# Antibody Fv replacements against a DUF1659 protein

The target is the DUF1659 domain-containing protein of Clostridium chauvoei.

Target sequence: MAATSELVKNSLKLSYLVGEKKTKTQSFKNIAESATDDQLVELSDGIEKLLAHSVETVRKEQIFKISKGI

Starting Fv, numbered sequentially along each chain: VH: QVQLKQSGAELMKPGASVKISCKATGYSIYSEFMEWVKQRPGHGLEWIGEIYPKRDKINYNEKFKGKATLTADTSSNTAYMQLSSLTSEDSAVYYCARDWFDPDLEESVRTIGFWGQGTSVTVSS VL: DIQLTQSPASLSASVGETVTITCRASGNNDDGVAWYQQKQGKSPQLLVYNTNNLMDGVPSRFSGSGSGTQYSLKINSLQPEDFGNYYCQHTYKNIYTFGGGTKLELK

Backbone model:
Amino acid sequence: MAATSELVKNSLKLSYLVGEKKTKTQSFKNIAESATDDQLVELSDGIEKLLAHSVETVRKEQIFKISKGI
Amino acid sequence: QVQLKQSGAELMKPGASVKISCKATGYSIYSEFMEWVKQRPGHGLEWIGEIYPKRDKINYNEKFKGKATLTADTSSNTAYMQLSSLTSEDSAVYYCARDWFDPDLEESVRTIGFWGQGTSVTVSS
Amino acid sequence: DIQLTQSPASLSASVGETVTITCRASGNNDDGVAWYQQKQGKSPQLLVYNTNNLMDGVPSRFSGSGSGTQYSLKINSLQPEDFGNYYCQHTYKNIYTFGGGTKLELK
């Protein structure tokens, strides 16, 4: 019986400088599983143009539920 | 694996200039701050300045303005620091280092996270 | 500018002891401090950030505390690998400022 893995949380996290040495991180939940890293970077670049701040880090955060096989 | 590899030790004459390289592997320096730090025996650590290539942002400690010049070459993933008009006061170990912050916090104060191995500069009398 | 005063400058201790290193800032900016360890002939390593958050892989015998102008690094049950130099670091505006350092030596 093989274990299974189900994606239960898919989030994009953008970190940006909001002062001289302070960094804030904003989380965007419910990112499509099919979204590519290139698409996430493009989205980040677009958001950066609208921010008063420079985006420093783009992260994808995924949480999986692991289940015992039947 | 993230590494910062600095150029080798330098023995210099007073009045000369020296350029220290810091090659990053395992990540891109383009959208990361690179810090530079001086350490003299008995004097602890002194922050020299930082460079952020993506925005062409360079911040210097006022003490090192005119002494240090920070540059970066993103095509070779290498940061540089040039020290000019060398004196015995410039004899030290110089570090490059990557900034770090905790992305799991909503707000994190930046700090100096990952350090190169150091470059020893000795200025003769 | 904010100065950082580290105390003590030198400290002798035995394996298994608990030691505390302090860092006093000349002014309050609420940004906290970081702590670095530097062993002989090695680069500094970040131990603690934001006053009391441990870097991954740092043993739980290390702990940071403080607020305002007074900060501490505590090392419980010293191990042989803990001897070396310790620096606090403060961020004010766009400037990193280091304390003078504390040399922790085996008694």
């Amino acid at each position: 019986m093989a274990a299974t893995s189900e994606l239960v949380k898919n989030s994009l996290k953008l970190s940006y400088l909001v002062g001289e040495k302070k960094t804030k991180t904003q989380s965007f939940k419910n990112i499509a599983e099919s979204a590519t890293d290139d698409q996430l970077v493009e989205l980040s670049d677009g958001i950066e143009k609208l921010l008063a701040h420079s985006v420093e880090t783009v992260r994808k955060e995924q949480i999986f539920k692991i289940s015992k096989g039947i | 694996q993230v590494q910062l590899k600095q150029s080798g030790a330098e023995l210099m004459k007073p009045g000369a200039s020296v350029k220290i390289s810091c090659k990053a592997t395992g990540y891109s320096i383009y959208s990361e701050f690179m810090e530079w730090v001086k350490q003299r025996p008995g004097h602890g650590l002194e922050w020299i300045g930082e460079i952020y290539p993506k925005r062409d942002k360079i911040n210097y400690n006022e003490k090192f303005k005119g002494k240090a010049t920070l540059t970066a070459d993103t095509s070779s993933n290498t940061a540089y620091m040039q020290l000019s008009s060398l004196t015995s006061e410039d004899s030290a170990v110089y570090y490059c280092a990557r900034d770090w912050f905790d992305p799991d916090l909503e707000e994190s104060v930046r700090t100096i996270g990952f350090w190169g191995q150091g470059t020893s500069v000795t200025v003769s009398s | 500018d904010i100065q950082l005063t580290q105390s003590p400058a030198s400290l002798s201790a035995s394996v298994g002891e608990t030691v505390t290193i302090t860092c006093r800032a000349s002014g309050n900016n609420d940004d906290g401090v970081a702590w670095y360890q530097q062993k002989q002939g090695k680069s500094p390593q970040l131990l603690v950030y934001n006053t009391n958050n441990l870097m991954d892989g740092v043993p739980s015998r290390f702990s940071g505390s403080g607020s305002g102008t007074q900060y501490s690094l505590k090392i419980n049950s010293l191990q042989p690998e803990d001897f070396g130099n310790y620096y606090c670091q403060h961020t004010y505006k766009n400037i990193y400022t280091f304390g003078g350092g504390t040399k922790l030596e085996l008694k």

All structures and binding effects described here are computed predictions, and none has been measured.

## CDR-H2 and the CDR3 loops

Changing heavy-chain lysine 57 to glutamate leaves the ranking about level, and the starting design is kept. Neither version settles reliably on the target, so this CDR-H2 charge reversal cannot be traced to any contact.

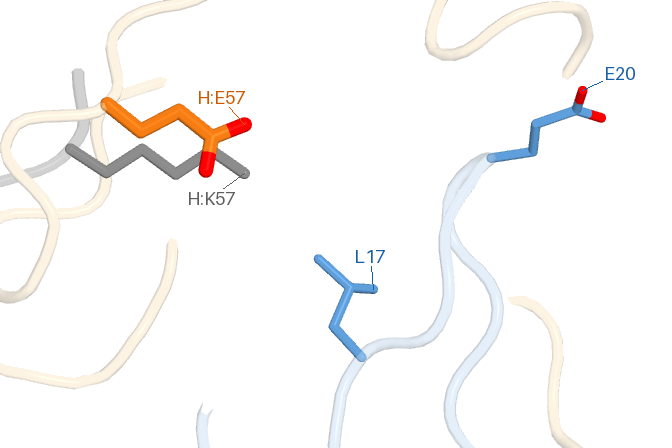
Heavy-chain lysine 57 to glutamate near target Leu17 and Glu20, with the old side chain gray, the new one orange and target residues blue. In every panel, a dashed line is a polar contact in that particular model; the text goes by what most predictions agree on, which may be fewer bonds.

The next mutant combines heavy-chain aspartate 104 to serine, glutamate 107 to arginine and valine 109 to alanine with light-chain tyrosine 96 to asparagine. It ranks worse. CDR-H3 loses acidic groups and CDR-L3 a ring, but the binding mode remains uncertain and no single replacement can be blamed.

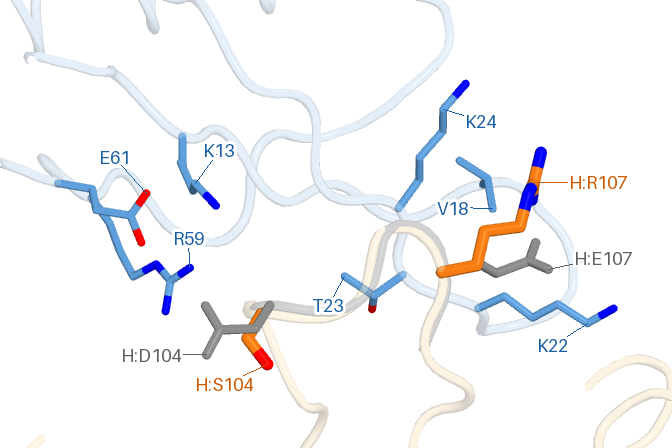
Heavy-chain glutamate 107 to arginine and aspartate 104 to serine, with target residues including Lys13, Lys24 and Arg59.

Replacing heavy-chain arginine 110 with asparagine underperforms in silico. A short polar side chain at this CDR-H3 position still gives no dependable model of the complex, leaving the loss unexplained.

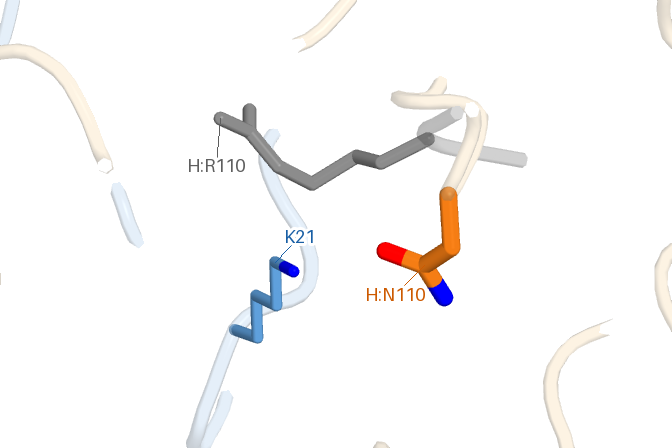
Heavy-chain arginine 110 to asparagine near target Lys21, with the old binder laid onto the new pose.

Changing heavy-chain arginine 110 to methionine ranks better and gives the best design so far. A defined binding mode appears: Met110 rests against target Leu17 and Lys21 and forms a backbone-to-backbone hydrogen bond with the lysine. Since asparagine also removes the charge, the benefit probably depends on a long nonpolar side chain meeting the leucine and the lysine's hydrocarbon stem.

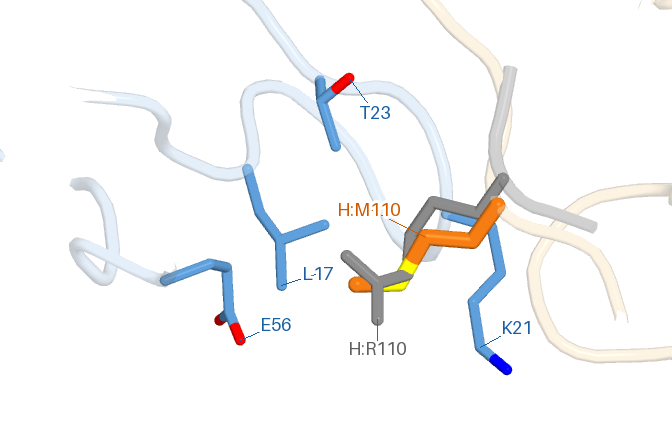
Heavy-chain arginine 110 to methionine, with target Leu17, Lys21, Thr23 and Glu56.

## The light chain and the CDR-H3 backbone

Light-chain aspartate 31 to asparagine, in CDR-L1, makes little predicted difference and is not kept. A salt bridge to target Lys22 gives way to a glancing contact, suggesting that this ion pair contributes little.

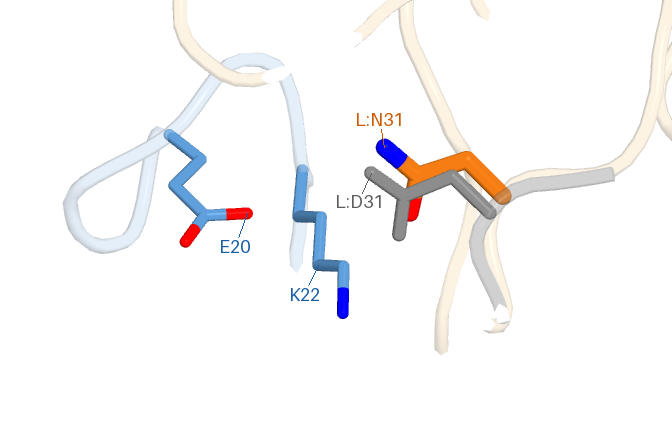
Light-chain aspartate 31 to asparagine, with target Glu20 and Lys22.

Changing heavy-chain serine 108 to leucine is expected to hurt. Ser108 hydrogen-bonds through its backbone to target Thr23, whereas the mutant can no longer be placed with confidence. The larger side chain may keep CDR-H3 from lying closely along the target strand.

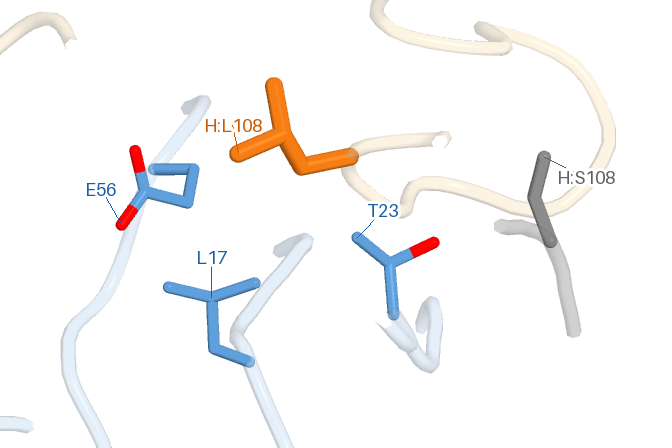
Heavy-chain serine 108 to leucine near target Leu17, Thr23 and Glu56, with the mutant laid onto the earlier design's pose.

With light-chain methionine 55 changed to lysine, the ranking hardly moves and the best design so far stands. Neither side chain at this CDR-L2 position touches the target consistently.

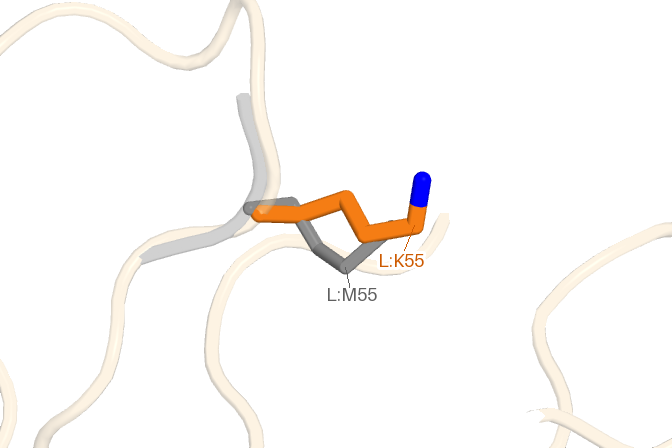
Light-chain methionine 55 to lysine, with the old binder laid onto the new pose and no target residue close enough to draw.

## The heavy-chain loops around target Glu56

Heavy-chain glutamate 32 to glycine, arginine 55 to leucine and leucine 105 to alanine are combined with light-chain aspartate 31 to asparagine. The result is a large predicted gain, and all are carried forward. Gly32 removes a negative charge close to target Glu56, plausibly relieving repulsion. Leu55 gives up a salt bridge to target Glu48 but stays against Ser54, while Ala105 preserves a backbone hydrogen bond to target Thr25.

Elsewhere, heavy-chain Lys54 gains a hydrogen bond to target Ser54, Val109 meets target Lys22, and Ser108 loses part of its bonding to target Thr23. The light-chain replacement again gives up the Lys22 bridge. It was neutral alone, which points toward the heavy-chain replacements, but none of those is isolated.

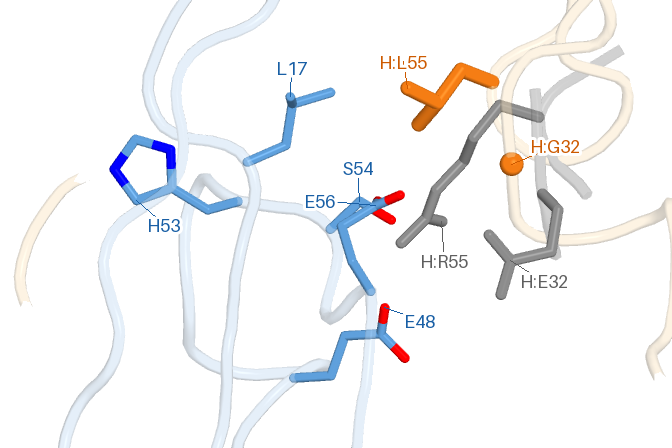
Heavy-chain arginine 55 to leucine and glutamate 32 to glycine, with target residues including Glu48, Ser54 and Glu56.

The mutant changing heavy-chain serine 31 to glutamine is predicted to bind more tightly and becomes the best design so far. Serine makes no lasting contact from this CDR-H1 position, but glutamine hydrogen-bonds to target Glu56 and the backbone of Val55. Its longer reach apparently outweighs lost packing between heavy-chain Met110 and target Thr23, and between light-chain Tyr96 and target Lys21.

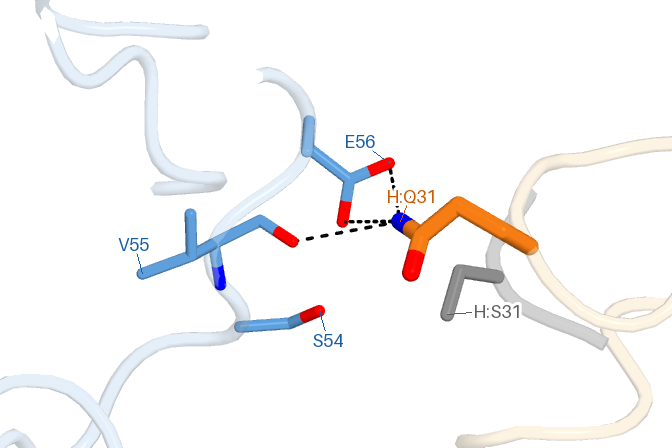
Heavy-chain serine 31 to glutamine, with target Ser54, Val55 and Glu56.

Heavy-chain phenylalanine 33 to arginine brings a predicted loss. The CDR-H1 ring lies against target Leu17 and Lys21; arginine keeps the Leu17 contact, bonds to the target Glu20 backbone and bridges to Glu56. However, heavy-chain Gln31 loses its bond to Glu56, Asp99 its salt bridge to Lys21, and Met110 its contact with Leu17. These disruptions seem to outweigh the arginine's bonds and some new light-chain contacts.

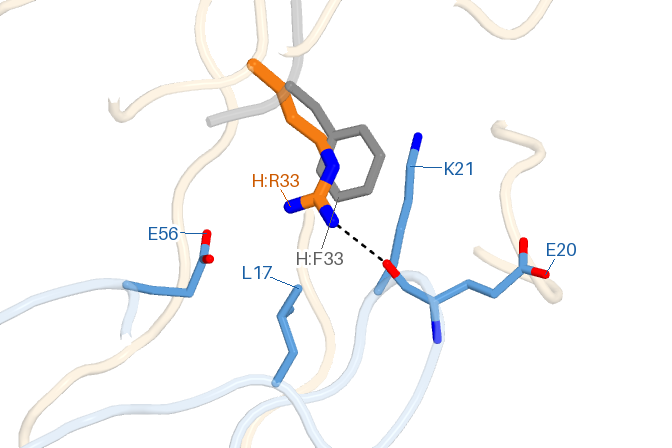
Heavy-chain phenylalanine 33 to arginine, with target Leu17, Glu20, Lys21 and Glu56.

Replacing heavy-chain phenylalanine 101 with tryptophan ranks worse. In CDR-H3, phenylalanine covers target Ser15, Thr23, Glu56 and Thr57. Tryptophan loses Ser15, and nearby heavy-chain Pro103 loses its backbone hydrogen bond to target Thr25, suggesting that the larger ring shifts the loop.

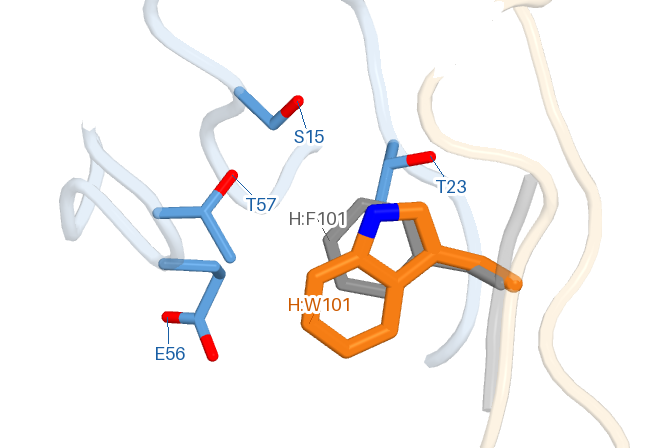
Heavy-chain phenylalanine 101 to tryptophan, with target Ser15, Thr23, Glu56 and Thr57.

## The surface from target Lys21 to Arg59

Heavy-chain glutamate 50 to tyrosine, in CDR-H2, is predicted to be roughly neutral and is not retained. Packing against target Lys21 replaces a salt bridge to it. Light-chain Asn94 also reaches target Glu20, while heavy-chain Met110 leaves target Leu17, and these exchanges appear to balance.

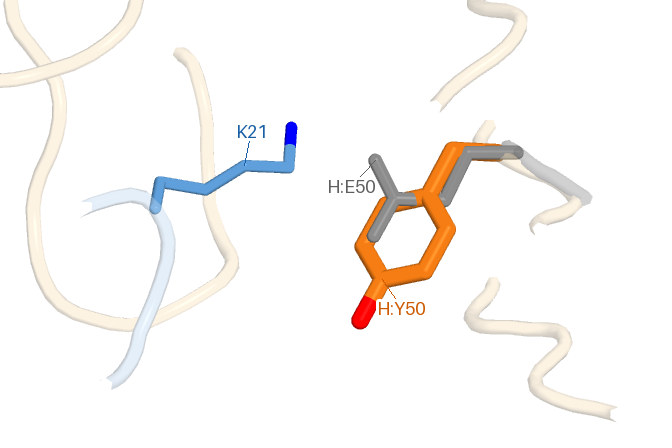
Heavy-chain glutamate 50 to tyrosine, with target Lys21.

Another mutant changes heavy-chain glutamine 31 to serine, lysine 54 to tyrosine, proline 103 to phenylalanine and aspartate 104 to phenylalanine. It ranks far worse. Ser31 gives up the bonds to target Val55 and Glu56, reversing an earlier predicted gain. Tyr54 hydrogen-bonds to target Glu48 but loses lysine's salt bridge there and its bonds to Ser54 and Val55.

Both phenylalanines lie against target Arg59, but Phe103 lacks the backbone bond to target Thr25 and Phe104 cannot form aspartate's salt bridge. Aromatic packing seems a poor substitute for this polar network, although each replacement's share is unknown.

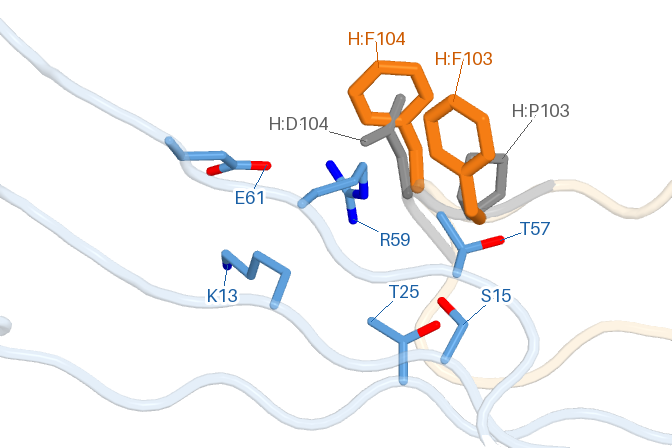
Heavy-chain proline 103 to phenylalanine and aspartate 104 to phenylalanine, with target residues including Thr25, Thr57 and Arg59.

Changing heavy-chain phenylalanine 33 to leucine is predicted to weaken binding. Leucine still touches target Lys21 but misses Leu17. Despite added light-chain contacts, light-chain Tyr96 loses its hydrogen bond to Lys21, and heavy-chain Gln31 its bond to target Glu56. Arginine also disturbed Gln31, so the ring may help position its neighbors.

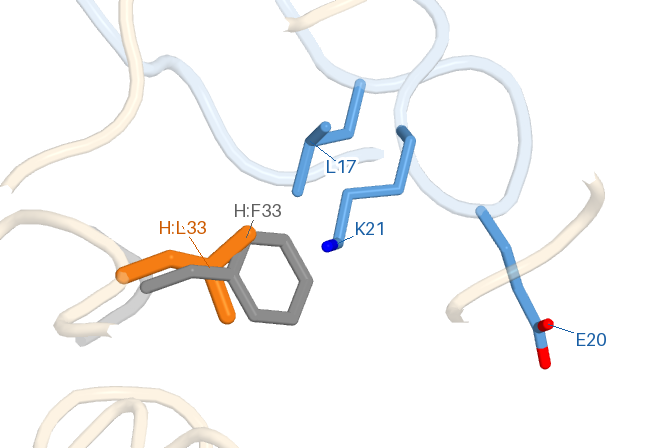
Heavy-chain phenylalanine 33 to leucine, with target Leu17, Glu20 and Lys21.

Heavy-chain tyrosine 52 to asparagine underperforms in silico. The CDR-H2 tyrosine hydrogen-bonds to target Ser54 and Glu56 and lies against the latter, whereas asparagine, probably too short, holds no stable contact. Heavy-chain Phe33 and Leu55 also lose packing, which new contacts at target Thr23 and Glu56 apparently cannot offset.

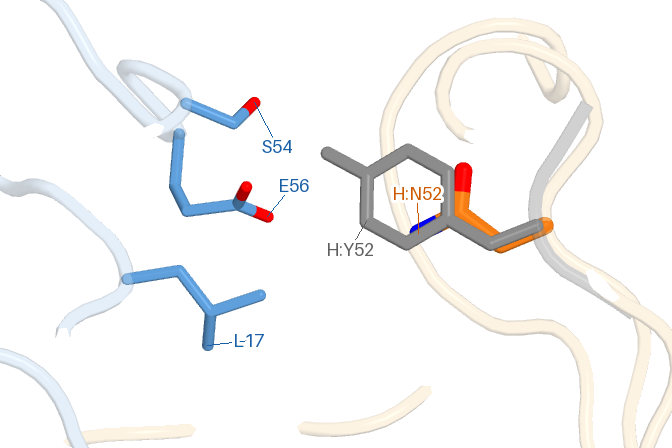
Heavy-chain tyrosine 52 to asparagine, with target Leu17, Ser54 and Glu56.

A large predicted loss follows from heavy-chain phenylalanine 101 to leucine. Leucine touches only target Thr57, abandoning Ser15, Thr23 and Glu56. Together with the tryptophan result, this suggests a site that needs a flat ring of about phenylalanine's size.

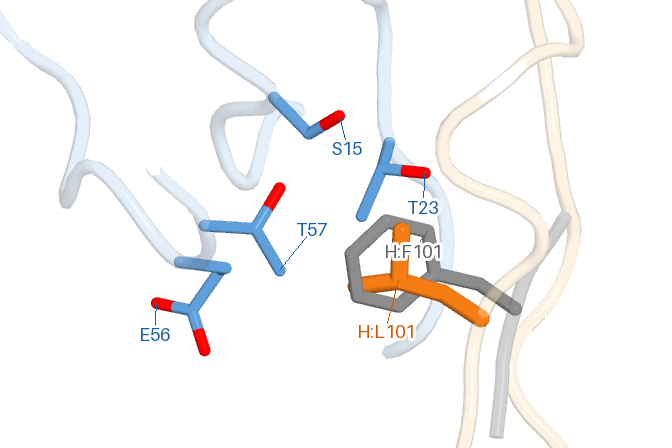
Heavy-chain phenylalanine 101 to leucine, with target Ser15, Thr23, Glu56 and Thr57.

Changing heavy-chain leucine 55 to tyrosine ranks worse. Tyrosine keeps the contact with target Ser54 and adds hydrogen bonds to it and to Glu48. However, heavy-chain Lys54 loses its own bond to Ser54, and Val109 leaves target Lys22. Competition with Lys54 may contribute, though the contacts do not clearly explain the loss.

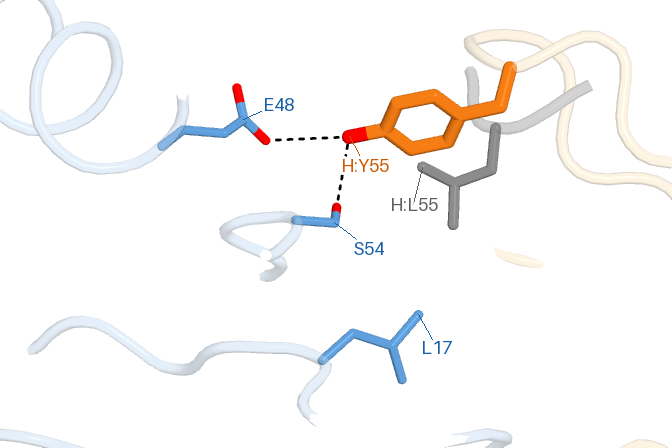
Heavy-chain leucine 55 to tyrosine, with target Leu17, Glu48 and Ser54.

## The resulting interface

The best design overall carries heavy-chain Gln31, Gly32, Leu55, Ala105 and Met110, with light-chain Asn31. It ranks far better than the start, and its predicted interface is moderately confident.

Final sequence: VH: QVQLKQSGAELMKPGASVKISCKATGYSIYQGFMEWVKQRPGHGLEWIGEIYPKLDKINYNEKFKGKATLTADTSSNTAYMQLSSLTSEDSAVYYCARDWFDPDAEESVMTIGFWGQGTSVTVSS VL: DIQLTQSPASLSASVGETVTITCRASGNNDNGVAWYQQKQGKSPQLLVYNTNNLMDGVPSRFSGSGSGTQYSLKINSLQPEDFGNYYCQHTYKNIYTFGGGTKLELK

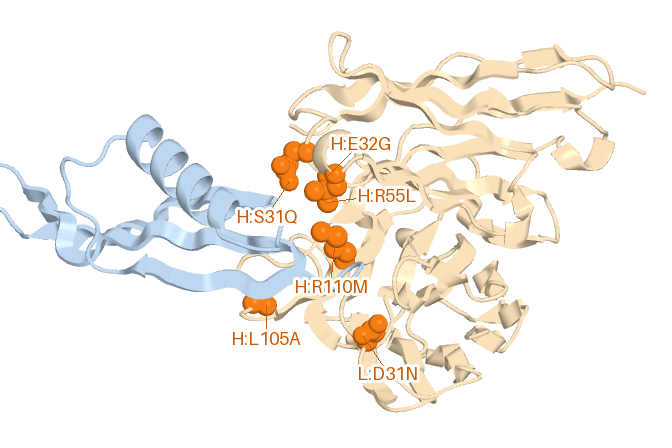
The final complex, with the target pale blue, the binder pale orange and side chains that differ from the start as orange spheres.

The predictions favor an interface carried mainly by the heavy chain. It needs phenylalanine at 101 across the target strands, and phenylalanine at 33 with a long nonpolar side chain at 110 against target Leu17 and Lys21. The CDR-H3 backbone pairs with target Lys21, Thr23 and Thr25, and serine suits position 108 better than leucine.

Around target Ser54 to Glu56, the models favor hydrogen-bonding side chains with enough reach: heavy-chain Gln31, Tyr52 and, less directly tested, Lys54. Heavy-chain Glu35, Glu50 and Asp99 pair with target Lys21, although tyrosine is tolerated at 50, and Asp104 pairs with target Arg59.

The predictions argue against resizing the heavy-chain ring at 101, removing those at 33 or 52, and, more tentatively, placing an acid at 32 beside target Glu56. They also disfavor new polar contacts that cost neighboring residues their own, as with arginine at 33 or tyrosine at 55.